Mutations in an antibody Fv against a Neisseria phage associated protein

The target is a phage associated protein from Neisseria: MNELISRINRFGARAKDEQSLLLKVGEICRDAAATWTTRKSESINHTAFTFTVKKDGLKEKVMIVL

The starting Fv, numbered sequentially along each chain: VH: QVQLQESGPGLVKPSETLSLTCTVSGGSVNPSINSWGWIRQPPGKGLEWIGSIYLREFTLYNPSLKSRVTISVDTSKNQFSLKMNSMTAADTAVYYCARYETLGARGIILTFLDNVDYWGQGTLVTVSS VL: QSALTQPPSVSGAPGQRVAISCTGSSALNLEDMNFHWYQQLPRTAPKLLIYGDSRRPSGVPDRFSGSQSGTSASLVITGLQPEDEADYFCQSWDSNSFYHVFGTGTKVTVL

Modelled complex:
């Protein structure tokens, strides 16, 4: 899980658009044998993507706030 | 040990604005570190989420309340706040401030489980003319 | 209905086992979401009892246990004690609306 989150952080911090972010997180999760879902949410100043990541019976949320 | 304490008026007139403040001790209010929320409970009823504030001050609100609710953070006072406009008798409740459990926050990324790990003691707000 | 459904009340004698169900409606998307449980003693704030479906915070006795199956969760209290008389709430996340959803609450009465 920690290595997976570290890889997502590296690409999420450089993401320029939604589509490239979703594709790359999917690749990262697949390479780590994790499953995931993604939802988009917006506030006045920010767009957020929340990833629900499941691996080895653990379920964690990763929110990336652009 | 993190402690949360609500403060604000116990009585609000209909149509007026509620302002509540949560003072945080034993930890930082900074949204880059911790995530915060407001939850209410009408007398004898269940819990209702009002809204939450996350990393970068990203906010989510209960859709039924969104048009009249604002949550904000004041890092200089180590406080976060709830403002709710257009109060009615239906808004009479105990209001709790809350901390959501965060597994880590770094840059633009937050990892969390979304449970509340600390609750304030609650403050009763009555809406009455 | 956007709340998690719980039985309104359950009861048991001291030492007995009680179970509390927590069920999401089809309007919610709780797939792969955690369930959390809170104990609320009379006239007090809720307190975290179970998180991540089945994990106990430090200081919570092991007679409290949680489990999850699909969009449903269960809290079990074994060896029921008089001090367990309280309201119990489940909580999860609706990923469709980004909504923290609470259960309707269950009053546990110790006979």
């Amino acid at each position: 899980m920690n290595e997976l989150i570290s890889r997502i952080n590296r690409f999420g911090a450089r993401a320029k658009d939604e589509q490239s972010l979703l594709l790359k997180v999917g690749e990262i999760c697949r390479d780590a044998a994790a499953t995931w879902t993604t939802r988009k949410s917006e506030s006045i100043n920010h767009t957020a993507f929340t990833f629900t990541v499941k691996k080895d019976g653990l379920k964690e949320k990763v929110m990336i706030v652009l | 040990q993190v402690q949360l304490q609500e403060s604000g008026p116990g009585l609000v007139k209909p149509s007026e604005t509620l302002s509540l403040t949560c003072t945080v001790s034993g930890g930082s209010v900074n949204p880059s570190i911790n995530s915060w929320g407001w939850i209410r409970q009408p007398p004898g009823k269940g819990l209702e989420w009002i809204g939450s504030i996350y990393l970068r001050e990203f906010t989510l609100y209960n859709p039924s309340l969104k048009s009249r609710v604002t949550i904000s953070v004041d890092t200089s006072k180590n406080q976060f706040s709830l403002k709710m406009n257009s109060m009615t008798a239906a808004d009479t409740a105990v209001y709790y401030c809350a901390r959501y459990e965060t597994l880590g926050a770094r840059g633009i990324i937050l990892t969390f489980l979304d449970n509340v790990d600390y609750w304030g003691q609650g403050t009763l707000v009555t809406v009455s003319s | 209905q956007s709340a998690l459904t719980q039985p309104p009340s359950v009861s048991g004698a001291p030492g007995q086992r009680v179970a509390i169900s927590c069920t999401g409606s089809s309007a919610l998307n709780l797939e792969d979401m955690n369930f959390h449980w809170y104990q609320q003693l009379p006239r007090t704030a809720p307190k975290l009892l179970i998180y991540g479906d089945s994990r106990r915070p430090s200081g919570v006795p092991d007679r409290f246990s949680g489990s999850q199956s699909g969009t449903s969760a269960s809290l079990v209290i074994t060896g029921l004690q008089p001090e367990d008389e309280a309201d119990y709430f489940c909580q999860s996340w609706d990923s469709n609306s980004f909504y923290h959803v609470f259960g309707t609450g269950t009053k546990v009465t110790v006979l």

All structures and binding outcomes here are predictions, with no measurements behind them.

1. Heavy-chain Leu103Met is predicted to bind worse than the starting design, which is retained. In CDR-H3, leucine rests against target Glu60, whereas methionine finds no steady partner. The pose also shifts: heavy-chain Phe112 gains contacts, but heavy-chain Phe58 and Ile108 each lose some.

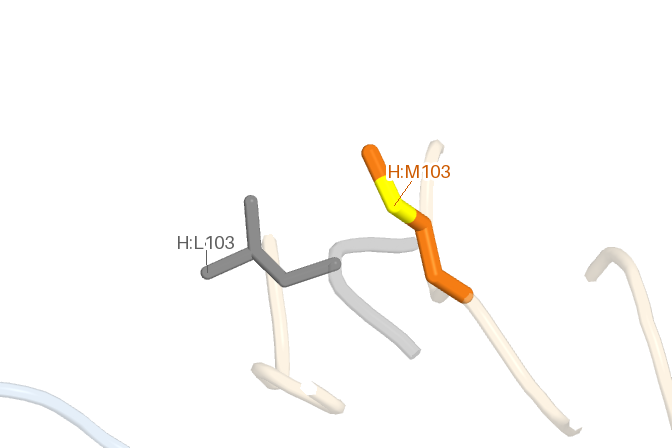
Heavy-chain Leu103Met is overlaid on the new pose, old side chain gray and new orange, with no target residue (blue in close-ups) near enough to draw. Here and below, any dashes link polar atoms that lie close in one sampled model; the text follows the consensus of the predictions, so the two can differ.

2. With heavy-chain Phe58Glu, predicted affinity falls sharply. The CDR-H2 phenylalanine lies across target Ser41, Glu42, Ser43, His46, Ala48, Met63 and Val65, while the glutamate candidate cannot be placed reliably. A carboxylate probably makes a poor substitute for a ring on this partly nonpolar surface.

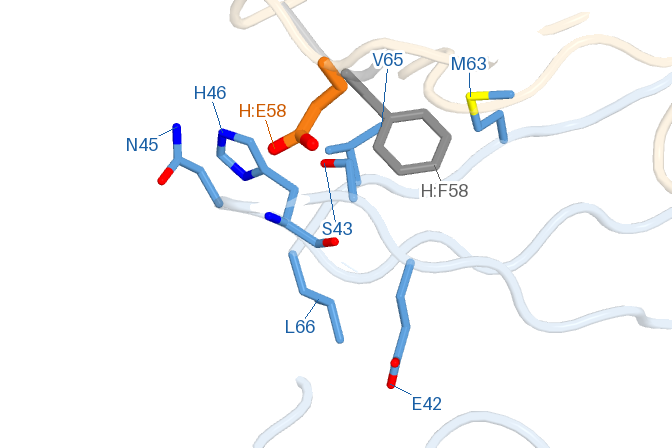
Heavy-chain Phe58Glu is overlaid on the earlier pose near target Glu42, His46, Met63 and Val65.

3. Light-chain Asp32Leu is expected to enhance affinity and becomes the best design so far. This CDR-L1 position gives up a salt bridge to target Lys54, instead packing against that lysine and Thr35, Trp36 and Thr37. Burying more strand surface plausibly outweighs the lost ion pair.

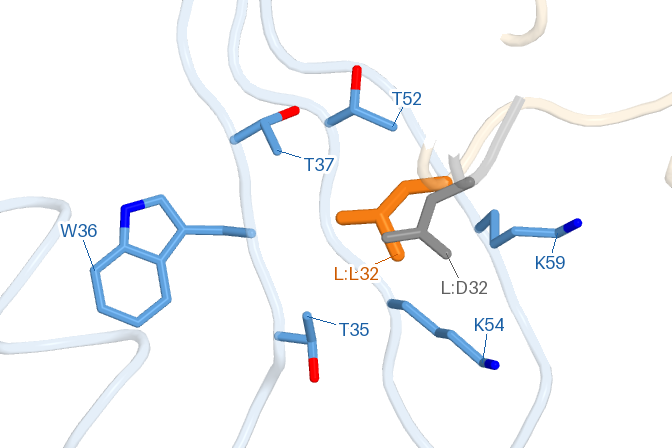
Light-chain Asp32Leu is shown with target Thr35, Trp36, Thr37 and Lys54.

4. Predicted affinity is much lower for heavy-chain Phe58Leu than for the best design so far. No dependable binding arrangement emerges once the ring over target His46, Met63 and Val65 is gone. Leucine is also nonpolar, so the position appears to need aromatic size or flatness.

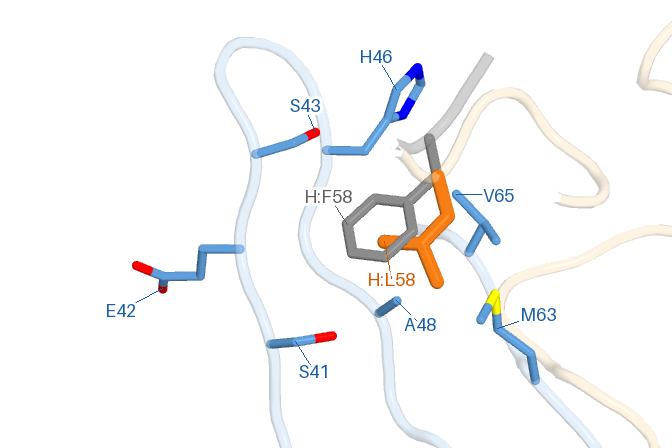
Heavy-chain Phe58Leu is overlaid on the earlier pose near target Ser41, His46, Met63 and Val65.

5. Together, light-chain Leu32Ile and Asn96Asp are predicted to bind far worse. Beforehand, Leu32 covers target Thr35 to Thr37 and Lys54, and Asn96 in CDR-L3 grazes target Arg39; afterward, the pose is uncertain. Isoleucine's branching near the backbone or aspartate's charge could be responsible, but this candidate cannot separate them.

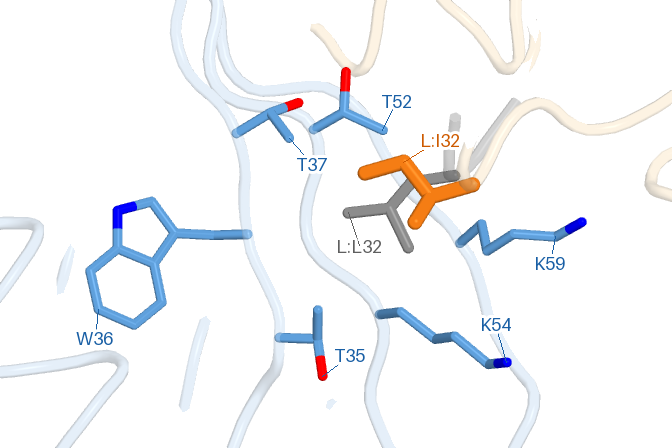
Light-chain Leu32Ile is overlaid on the earlier pose near target Thr35, Trp36, Thr37 and Lys54.

6. Heavy-chain Leu110Trp is expected to reduce affinity greatly. The CDR-H3 backbone keeps its hydrogen bond to target Met63, but both this position and heavy-chain Phe58 stop packing against the methionine. The bulky indole may disrupt a shared hydrophobic cluster.

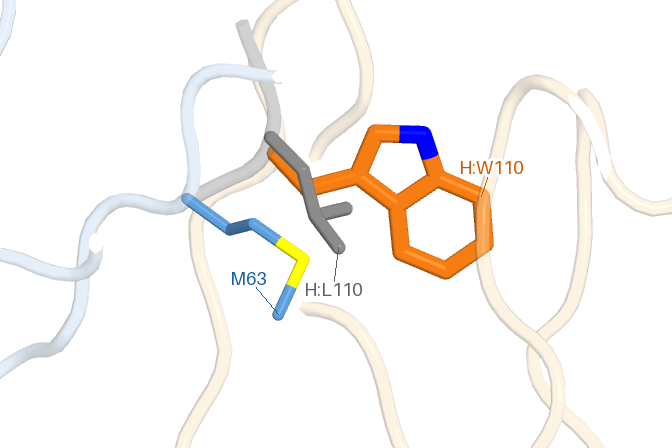
Heavy-chain Leu110Trp is shown beside target Met63.

7. Predicted affinity falls steeply with heavy-chain Tyr54Asn. The CDR-H2 tyrosine also leans on target Met63, and the asparagine candidate has no well-defined pose. A short, polar amide probably cannot cover the methionine as a ring does.

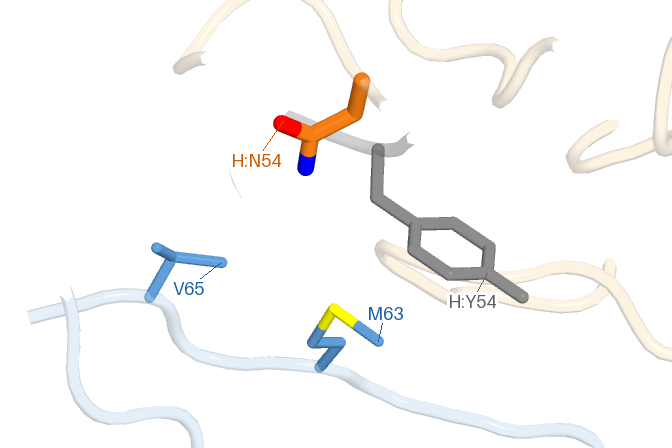
Heavy-chain Tyr54Asn is overlaid on the earlier pose near target Met63 and Val65.

8. Heavy-chain Ile108Arg is predicted to bind better and is carried forward. Arginine preserves isoleucine's contact with target Ile64 and its backbone hydrogen bond with Val65. It adds packing on Val65 and hydrogen bonds to the backbone of target Gly12 and Ala15, although heavy-chain Ile109 loses touch with Ile64. Carbonyls at a helix end are good partners for a guanidinium group, which may explain the gain.

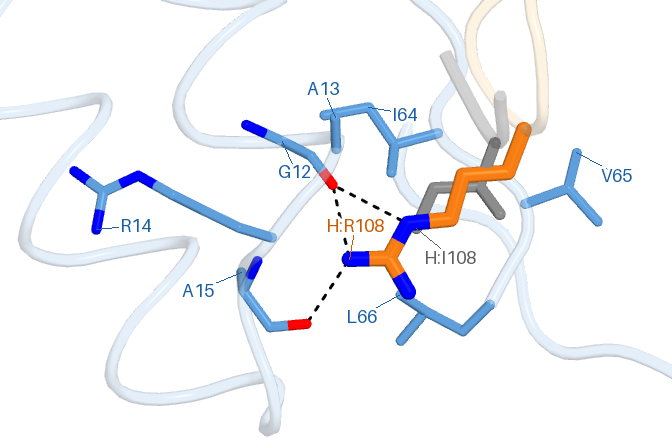
Heavy-chain Ile108Arg is shown with target Gly12, Ala15, Ile64 and Val65.

9. For heavy-chain Ile109Lys, predicted affinity is far lower. Isoleucine meets the target helix at Asn9, Gly12 and Ala13; lysine loses the Gly12 contact, while heavy-chain Thr111 picks up target Ile5. These small changes hardly explain so large a drop, though partly burying a charge could.

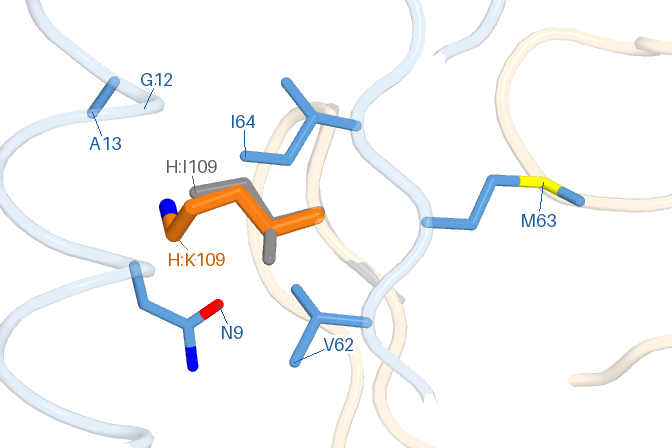
Heavy-chain Ile109Lys is shown with target Asn9, Gly12 and Ala13.

10. With heavy-chain Leu55Ile and Ile109Val, predicted affinity rises, and both enter the best design so far. Position 55 in CDR-H2 still touches target Val65. Valine keeps the helix contacts and takes over packing on target Ile64 from heavy-chain Arg108. New hydrogen bonds join that arginine to the target Ala13 backbone, and heavy-chain Thr111 to target Asn9. The loop may sit more snugly, but neither mutation can be credited alone.

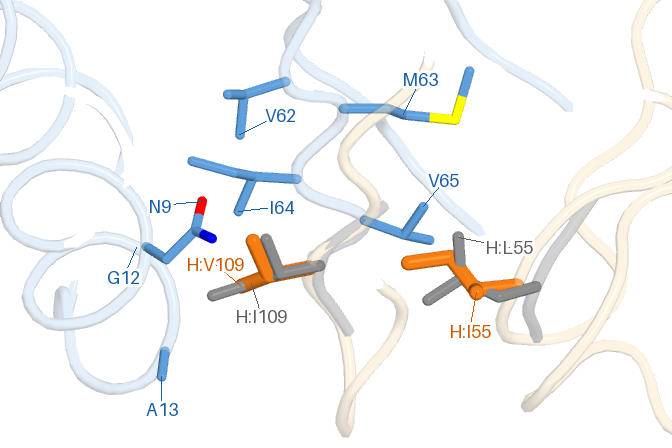
Heavy-chain Leu55Ile and Ile109Val are shown with target Asn9, Gly12, Ala13, Ile64 and Val65.

11. Light-chain Asn96Ile leaves predicted affinity about the same and is not kept. The asparagine's backbone now hydrogen-bonds to target Arg39, whereas isoleucine makes no lasting contact. That bond seems to contribute little.

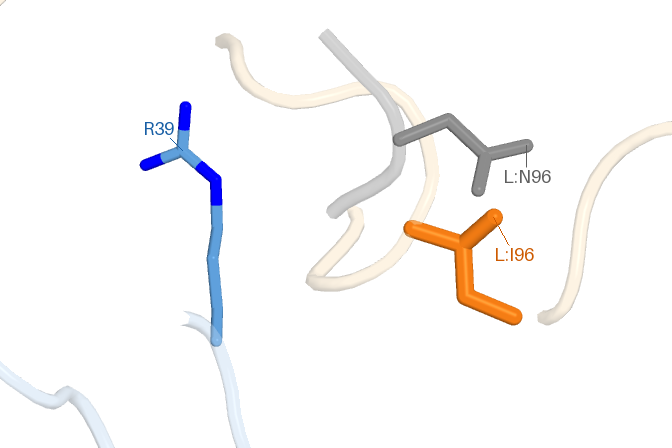
Light-chain Asn96Ile is shown beside target Arg39.

12. Light-chain Asn96Gln is predicted to bind about as well, so asparagine stays. Glutamine only brushes target Arg39, without the backbone hydrogen bond. Tolerance here hints that Leu32Ile was the problem in candidate 5, though aspartate's own effect remains unknown.

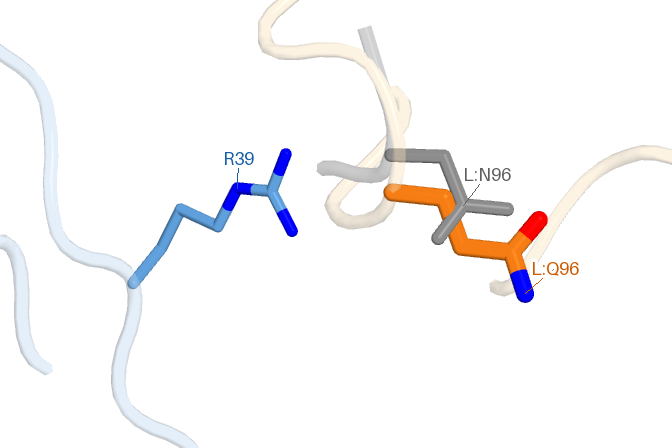
Light-chain Asn96Gln is shown beside target Arg39.

13. Predicted affinity holds level with heavy-chain Phe112Tyr, which is set aside. Either CDR-H3 residue pairs its backbone with target Lys61 and packs against Lys61 and Met63. Tyrosine also reaches target Val62, with no evident benefit.

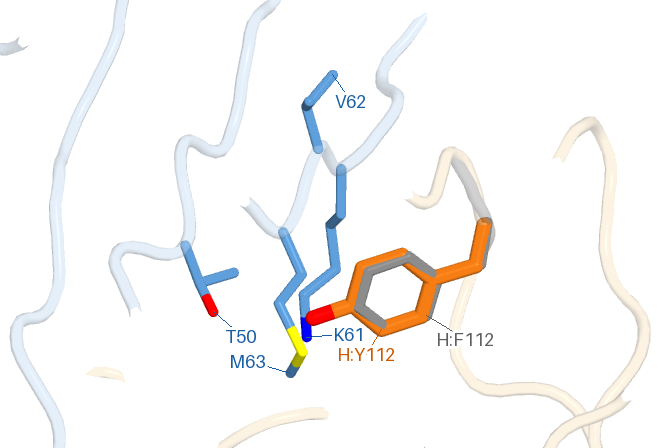
Heavy-chain Phe112Tyr is shown with target Thr50, Lys61, Val62 and Met63.

14. Heavy-chain Phe58Tyr is expected to leave affinity essentially unchanged, and phenylalanine remains. Tyrosine retains most of the packing, losing target Thr47 and Met63 but hydrogen-bonding to Ser41 and Glu42. Set beside glutamate and leucine, this suggests that the aromatic ring is what matters.

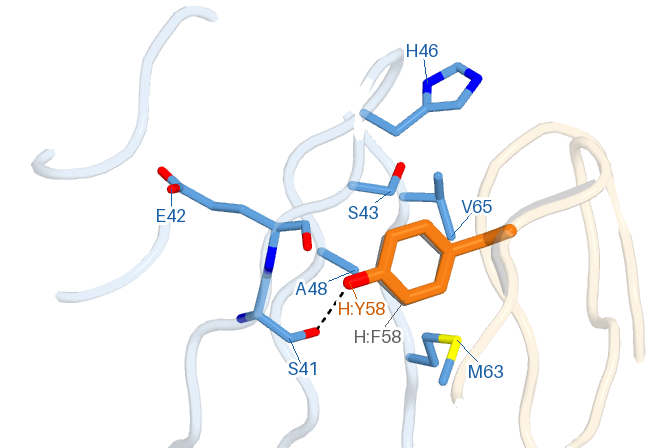
Heavy-chain Phe58Tyr is shown with target Ser41, Glu42, His46 and Val65.

15. Heavy-chain Arg56Leu has little effect on predicted affinity and is not adopted. The CDR-H2 arginine touches target His46 and Val65 and hydrogen-bonds to the backbone of Val65 and Leu66; leucine keeps only the Val65 packing. Competition from water may limit the value of those bonds.

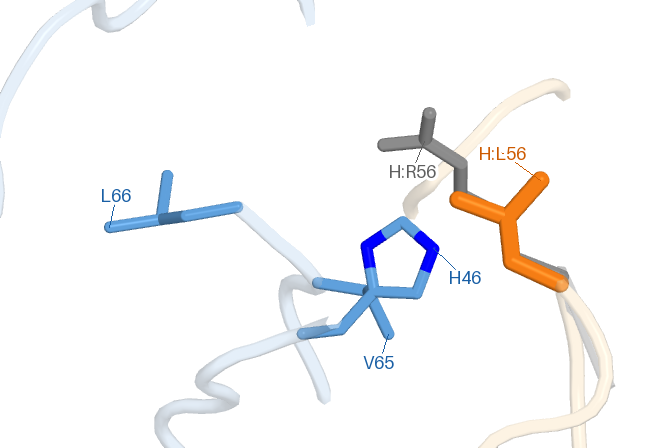
Heavy-chain Arg56Leu is shown with target His46, Val65 and Leu66.

Candidate 10 is the best overall and is predicted to bind far better than the start. It carries light-chain Asp32Leu and heavy-chain Leu55Ile, Ile108Arg and Ile109Val: VH: QVQLQESGPGLVKPSETLSLTCTVSGGSVNPSINSWGWIRQPPGKGLEWIGSIYIREFTLYNPSLKSRVTISVDTSKNQFSLKMNSMTAADTAVYYCARYETLGARGRVLTFLDNVDYWGQGTLVTVSS VL: QSALTQPPSVSGAPGQRVAISCTGSSALNLELMNFHWYQQLPRTAPKLLIYGDSRRPSGVPDRFSGSQSGTSASLVITGLQPEDEADYFCQSWDSNSFYHVFGTGTKVTVL

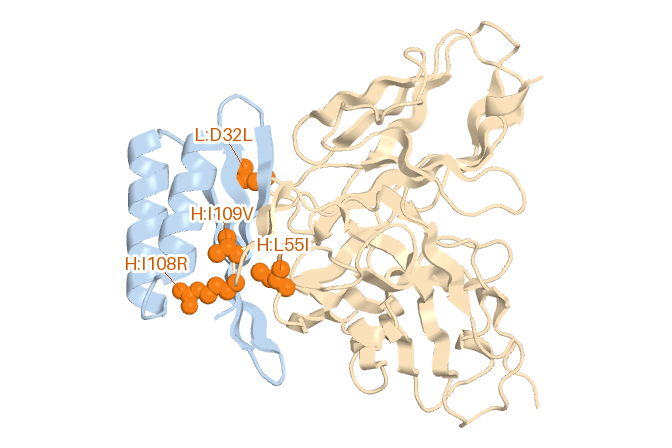
The final complex shows the target in pale blue, the binder in pale orange and the mutated side chains as orange spheres.

The predictions favor a binder whose heavy-chain residues 108, 110 and 112 pair backbones with the target strand at Val65, Met63 and Lys61. Around target Met63, they favor aromatic rings at heavy-chain 54, 58 and 112, with leucine at 110. The target helix suits arginine at heavy-chain 108 and a compact nonpolar residue at 109, while the surface around target Trp36 suits leucine at light-chain 32. Heavy-chain 56 and light-chain 96 appear more forgiving. On the heavy chain, the predictions argue against losing the ring at 54 or 58, tryptophan at 110, lysine at 109 and methionine at 103; on the light chain, against combining isoleucine at 32 with aspartate at 96.